The starting design is an 89-residue helical minibinder against elongation factor P, a bacterial translation factor.

Target sequence: MISAGEFRNGVTFEQDGQVLQVVEFQHVKPGKGAAFVRTKTKNVITGSVVETSYNPTAKFPQAFIERKEVTYSYEDGGLYHFMDVETYDDIPVSASDVPENFKFCKENDTCKLLSYKGKVFSVEIPNFVELEITATEPGIKGNTATNTLKPATVETGAEIRVPLFINEGDKVRIDTRTGEYMERVN

Starting design: SSEEAREEAAMAIIYGIKQLAKFGKDDEELLEDFMARLVKKAYLLYVVEMDEEDFETEEEYELFLEVMKRLKEKYPDEMEKELKEEEAQ

Co-folded model of the target and the binder:
Amino acid sequence: MISAGEFRNGVTFEQDGQVLQVVEFQHVKPGKGAAFVRTKTKNVITGSVVETSYNPTAKFPQAFIERKEVTYSYEDGGLYHFMDVETYDDIPVSASDVPENFKFCKENDTCKLLSYKGKVFSVEIPNFVELEITATEPGIKGNTATNTLKPATVETGAEIRVPLFINEGDKVRIDTRTGEYMERVN
Amino acid sequence: SSEEAREEAAMAIIYGIKQLAKFGKDDEELLEDFMARLVKKAYLLYVVEMDEEDFETEEEYELFLEVMKRLKEKYPDEMEKELKEEEAQ
Repeated sequence: MISAGEFRNGVTFEQDGQVLQVVEFQHVKPGKGAAFVRTKTKNVITGSVVETSYNPTAKFPQAFIERKEVTYSYEDGGLYHFMDVETYDDIPVSASDVPENFKFCKENDTCKLLSYKGKVFSVEIPNFVELEITATEPGIKGNTATNTLKPATVETGAEIRVPLFINEGDKVRIDTRTGEYMERVN
Repeated sequence: SSEEAREEAAMAIIYGIKQLAKFGKDDEELLEDFMARLVKKAYLLYVVEMDEEDFETEEEYELFLEVMKRLKEKYPDEMEKELKEEEAQ
């Protein structure tokens, strides 16, 4: 059990059949009235974010999200297959439980399976990946280019936007949380 | 061209600052990785010439100044070299 007075960013708890993660909190002690904790919570399954105020003494079952280190093996027929790095067991995950940013993950990349009560509900990939550009248009030369981006396809098939100086065959660093180009890598 | 090299470096510095501002506020490992990458890519000569106009927000520029301070602390010889070369121009 965890009380709302113990909330910190990243804490997960159960409420009303949902698993919620604290993403923002503020302890408030008004000059008049009882103290409360103003909280933004994210439903870890749906991704919905809701603002709620709690009595600091309110208690909830703490939810423990298991993160298991795996490598991505392959996709086949709507299932994504991962290998547990410790046991070597194959772990199939439905495509519906794989997040959109998984499009940046290569075969043999390390990632984490997120589970709750033994059920995998998502995959967490590294915050940064380095991927080769397999298709992009030639840049427009001249003075217009400094903050202009163009579409590019990376080796996993995902599309990103890159500066005009980026060419096919370049390797680039990508922030997988935003899908944004960071820099060219050597 | 030297103009393209400067543009590439400036964008990498700016994007790194934006990423730190968004995700890295209390993440020392992220800050140290960014600094190490700037040194490895020989981007410090571009770092020393950037100013407030290169950044979209005051918060980003303040973070850039903190990064400059940390670079002087962790990579003093590399920063001293580039700062002296900038002054000589």

The binder lays its first two helices against strands and loops near the target's C-terminus. Along helix 1, E7 rests on target T146, E8 on F165 and R184, M11 on P163, Y15 on Y181 and M182, Q19 on F128 and M182, and F23 on R177 and T178. From helix 2, L30 meets target F128. Salt bridges link binder E8 to R184, D33 to R173, and both R37 and K41 to E183.

All structures and outcomes here are computed, and none has been measured. Each variant is built on the best design so far, called the reference. Residues numbered above 100 always belong to the target.

## Variant 1: A12K and R37E

Computed against the reference, A12K with R37E is strongly negative for binding. No reliable pose emerges, so any explanation rests on the old contacts. A12 only grazes target M182 and E183, and may leave little room for lysine. R37E removes a like-charge pairing with R173, but puts an acid beside E183, its former salt-bridge partner.

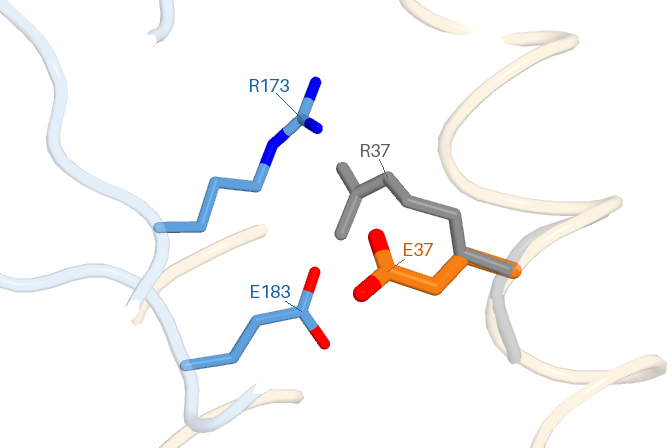
R37E is overlaid on the reference pose near R173 and E183, with the old side chain gray, the new one orange and target residues blue. In every panel, a dashed line is a polar contact in that particular model; some don't hold up in repeat predictions, and the text doesn't count them.

## Variant 2: A12D and L30M

The A12D, L30M variant is predicted to perform far worse than the reference, and its placement is uncertain. Aspartate would bring a negative charge close to target E183, while methionine replaces the leucine lying against F128 with a more flexible chain. Either could contribute.

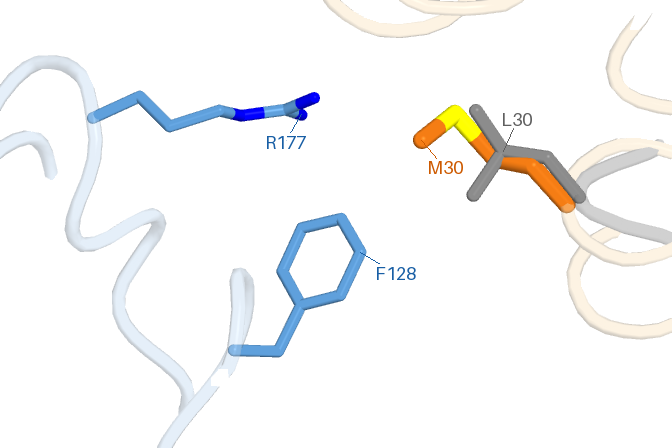
L30M is overlaid on the reference pose beside target F128 and R177.

## Variant 3: Q19Y and F23A

Here Q19Y and F23A sharply lower predicted binding. The model cannot place this binder with confidence. Alanine gives up the ring that covers target R177 and T178, and a rigid tyrosine may not fit where glutamine lies against F128 and M182.

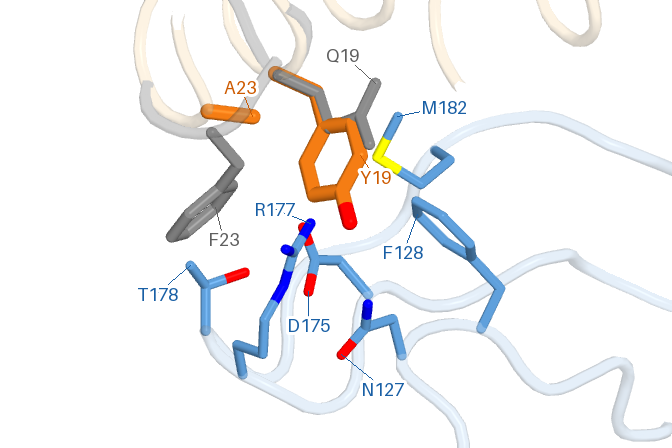
Q19Y and F23A are overlaid on the reference pose near target F128, R177, T178 and M182.

## Variant 4: M11F and F34M

With the reference as the baseline, M11F with F34M lowers expected affinity. Again the pose is unresolved. M11 sits on target P163, whereas F34 has no lasting contact with the target and may instead support the binder's fold. This pairing cannot tell us which mutation is responsible.

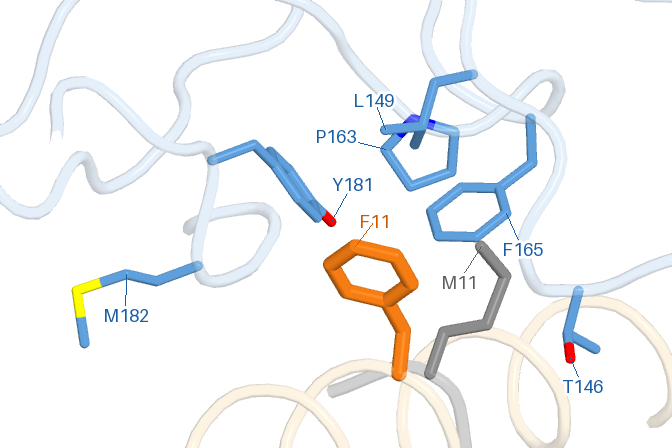
M11F is shown among target L149, P163, F165 and Y181.

## Variant 5: E4L and Q19R

Set against the reference, E4L with Q19R computes as negative for binding, with no dependable pose. E4 makes no regular target contact. Arginine at 19 would put a charge against the nonpolar F128 and M182, a plausible but unproven cause.

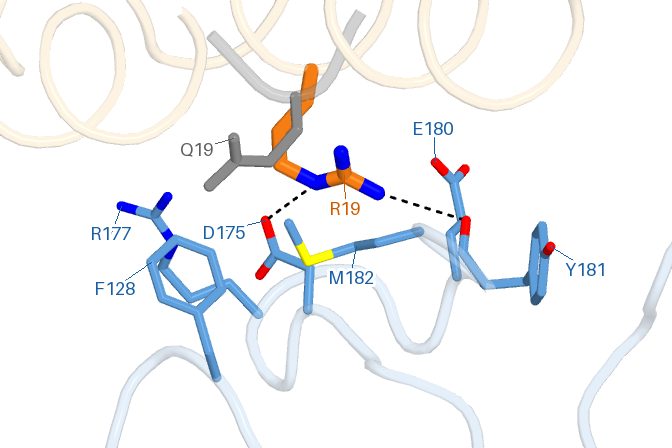
Q19R is shown near target F128, R177 and M182.

## Variant 6: M11F and Y15Q

The M11F, Y15Q variant is predicted to perform far better than the reference. Where methionine met only target P163, F11 also reaches L149 and Y181, a hydrophobic patch well suited to an aromatic ring. Q15 keeps the contact with M182 and trades tyrosine's packing against Y181 for a hydrogen bond to that residue's backbone. Binder K22 also gains a salt bridge with E180.

M11F also appears in variant 4, so its effect may depend on its partner: perhaps the smaller Q15 makes room for the ring, or perhaps F34M masked a benefit. Both M11F and Y15Q carry forward into the new reference.

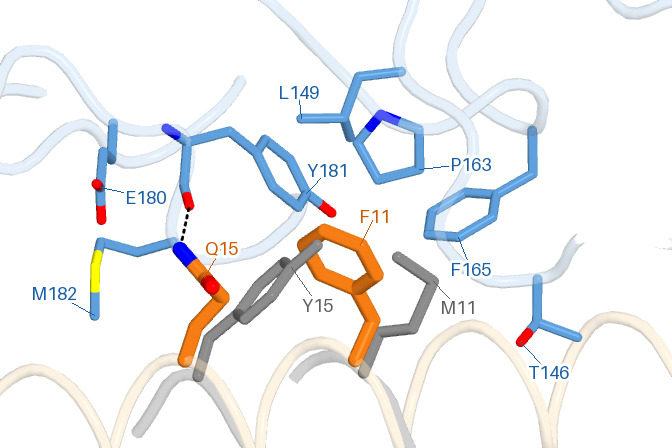
M11F and Y15Q are shown with target L149, P163, E180, Y181 and M182.

## Variant 7: E7A and F34M

Here E7A and F34M lower modelled binding. E7 lies against target T146 and F165 in the reference, while the short alanine touches only T144. Position 34 stays off the interface. Binder Q15 gains a hydrogen bond to E180, but K22 loses its salt bridge there. Both variants containing F34M fall behind, which casts suspicion on it without isolating it.

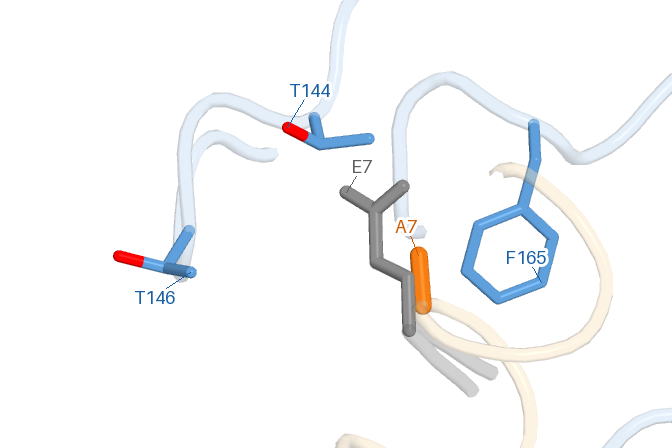
E7A is shown with target T144, T146 and F165.

## Variant 8: L20V and L45I

Relative to the reference, L20V with L45I keeps predicted affinity near baseline. These conservative swaps, in helices 1 and 3, have no persistent target contact before or after. The salt bridge from binder D33 to R173 disappears, suggesting that it is dispensable. The reference stays unchanged.

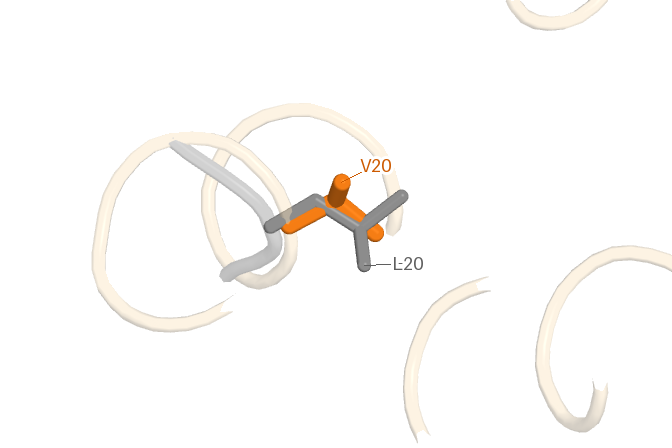
L20V is shown with no target residue close enough to draw.

## Variant 9: E8Q and D33E

Computed against the reference, E8Q with D33E is negative for binding. Q8 still lies on target F165, but its link to R184 drops from a salt bridge to a hydrogen bond. E33 loses the pairing with R173, and F11 picks up contact with F165. Since variant 8 sheds the R173 bridge at little cost, the missing charge at 8 is the likelier cause.

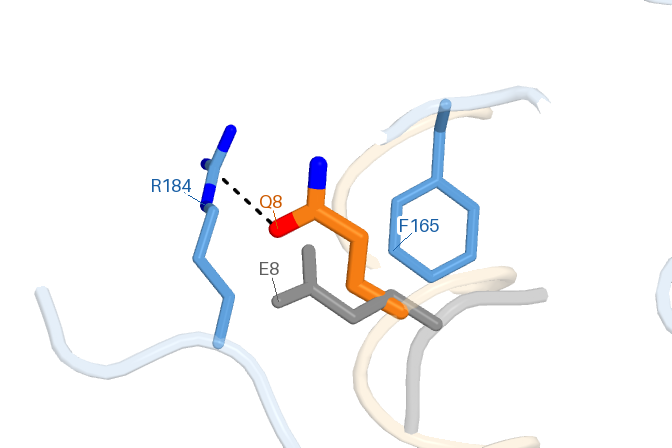
E8Q is shown beside target F165 and R184.

## Variant 10: Q19M and D27E

The Q19M, D27E variant is predicted to perform better than the reference. M19 meets the same target residues as glutamine, F128 and M182, but its flexible, nonpolar chain probably suits them better. That reading also fits the setbacks with bulky tyrosine and charged arginine. In the binder's loop, D27 has no stable target contact, while E27 just brushes N127 and R177. Q15 adds a hydrogen bond to E180. The credit cannot be divided, and both mutations join the reference.

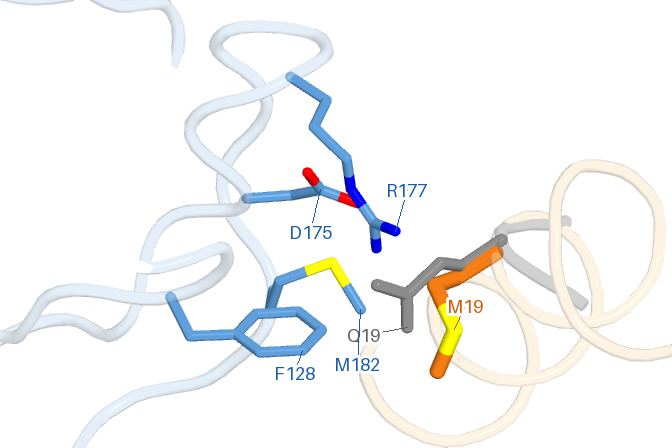
Q19M is shown with target F128, D175, R177 and M182.

## Variant 11: A12E and L30F

Here A12E and L30F greatly lower predicted binding. Unlike the small alanine, E12 presses against target E183, bringing like charges together. F30 lies on F128, which leucine only skims in this reference, and F11 reaches N147, but R37 loses its packing on R173.

Repulsion could explain the results with acids at 12, though not with lysine. A tight site that tolerates charged side chains poorly would fit all three, although each comes with a second mutation.

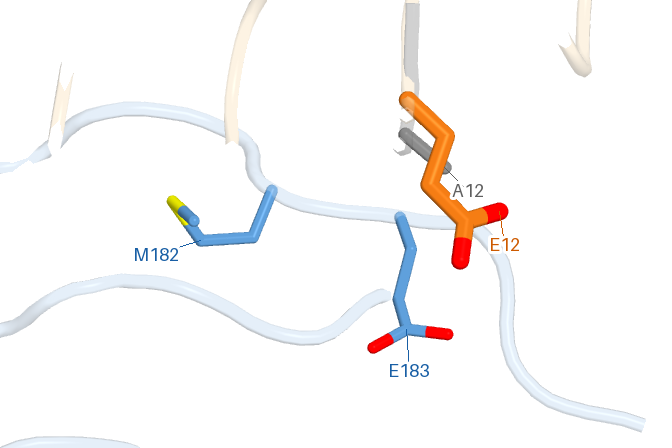
A12E is shown beside target M182 and E183.

## Variant 12: E8W and K22L

With the reference as the baseline, E8W with K22L steeply lowers expected affinity, and no trustworthy pose is found. Both mutations replace charged residues with hydrophobic ones that cannot keep the salt bridges to target R184 and E180. Tryptophan may also crowd F165.

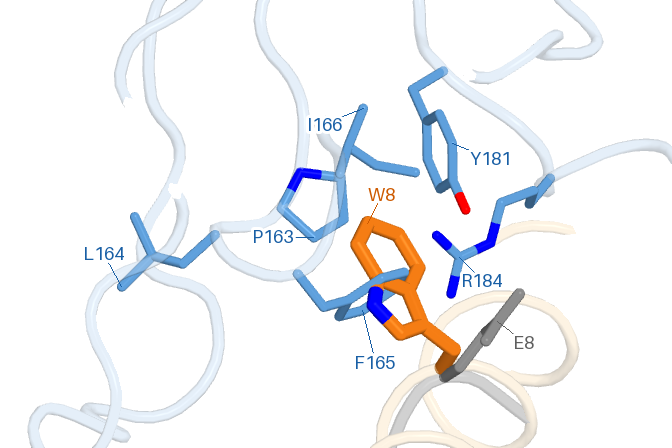
E8W is overlaid on the reference pose near target P163, F165 and R184.

## Variant 13: K22L and K41S

Compared with the reference, K22L with K41S computes as strongly negative for binding. K22 pairs with target E180, and K41 pairs with E183 while hydrogen bonding to the R184 backbone. Neither replacement holds on to the target, and the binder shifts. The lysines may together help fix its position.

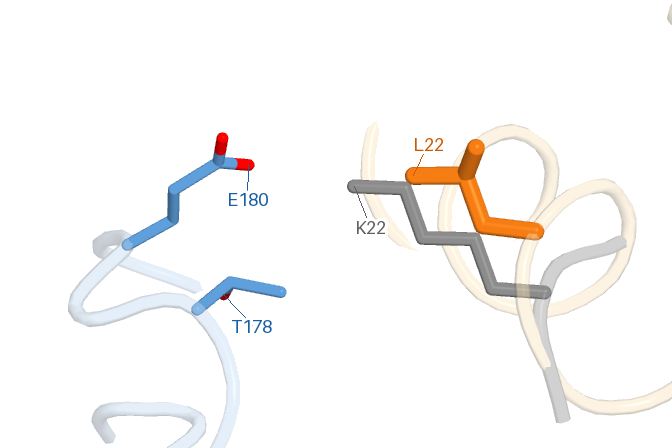
K22L is shown near target T178 and E180.

## Variant 14: Q15F and F23W

The Q15F, F23W variant is predicted to perform far worse than the reference. Its binding position is unclear. Phenylalanine cannot make glutamine's side-chain hydrogen bonds to target E180 and the Y181 backbone, and tryptophan may be too large for the spot on R177 and T178.

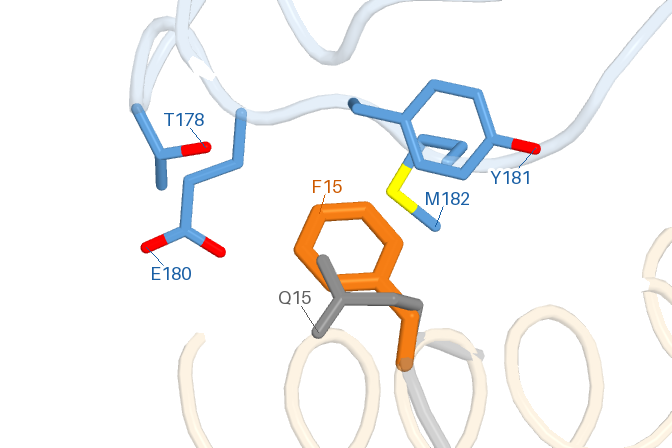
Q15F is overlaid on the reference pose near target E180, Y181 and M182.

## Variant 15: E8I and R37E

Here E8I and R37E lower modelled binding by a wide margin and leave the pose undetermined. Isoleucine cannot pair with target R184, and glutamate at 37 would face E183. As in variant 1, reversing that charge comes with a large loss, despite the positive R173 nearby.

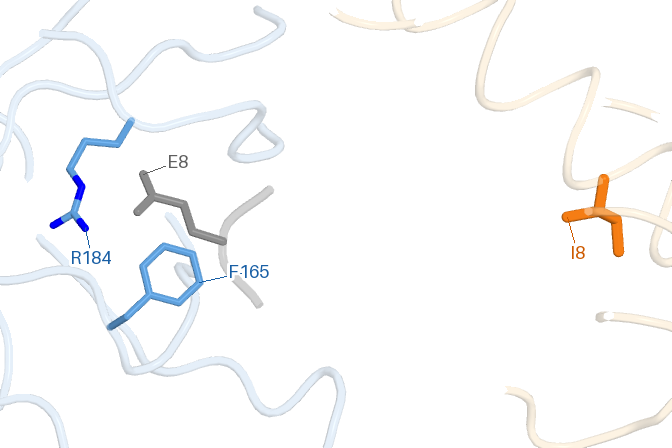
E8I is overlaid on the reference pose beside target F165 and R184.

## What this target wants

The best design is variant 10, carrying M11F, Y15Q, Q19M and D27E. It is predicted to bind far better than the start, with a confidently modelled interface.

Final design: SSEEAREEAAFAIIQGIKMLAKFGKDEEELLEDFMARLVKKAYLLYVVEMDEEDFETEEEYELFLEVMKRLKEKYPDEMEKELKEEEAQ

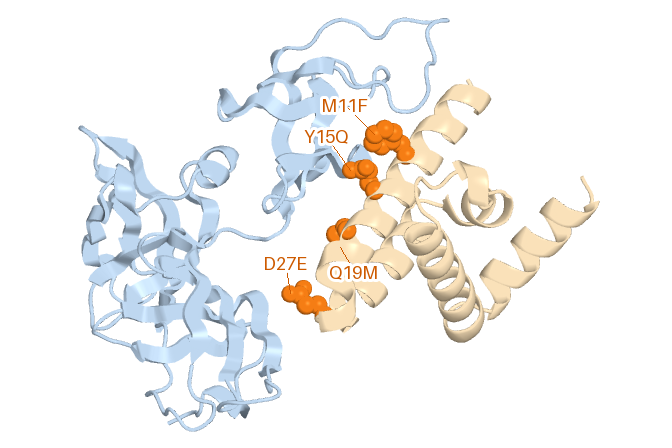
The final complex is shown with the target pale blue, the binder pale orange and the mutated side chains as orange spheres.

The predictions favor a helix 1 that combines nonpolar packing with well-placed polar groups: an aromatic ring at 11 for target L149, P163 and Y181, glutamine at 15 for E180 and the Y181 backbone, and a flexible hydrophobic chain at 19 for F128 and M182. They also favor keeping E7 against F165 and F23 over R177 and T178. Around this packing they prefer complementary charges, with an acid at 8 for R184 and basic residues at 22 for E180 and at 37 and 41 for E183.

They disfavor removing or reversing those charges, replacing the small A12 with a charged residue, placing tyrosine or arginine at 19, and shrinking or enlarging F23. F34 is probably best left alone too. Because every variant pairs two mutations, each preference for a single position remains an inference.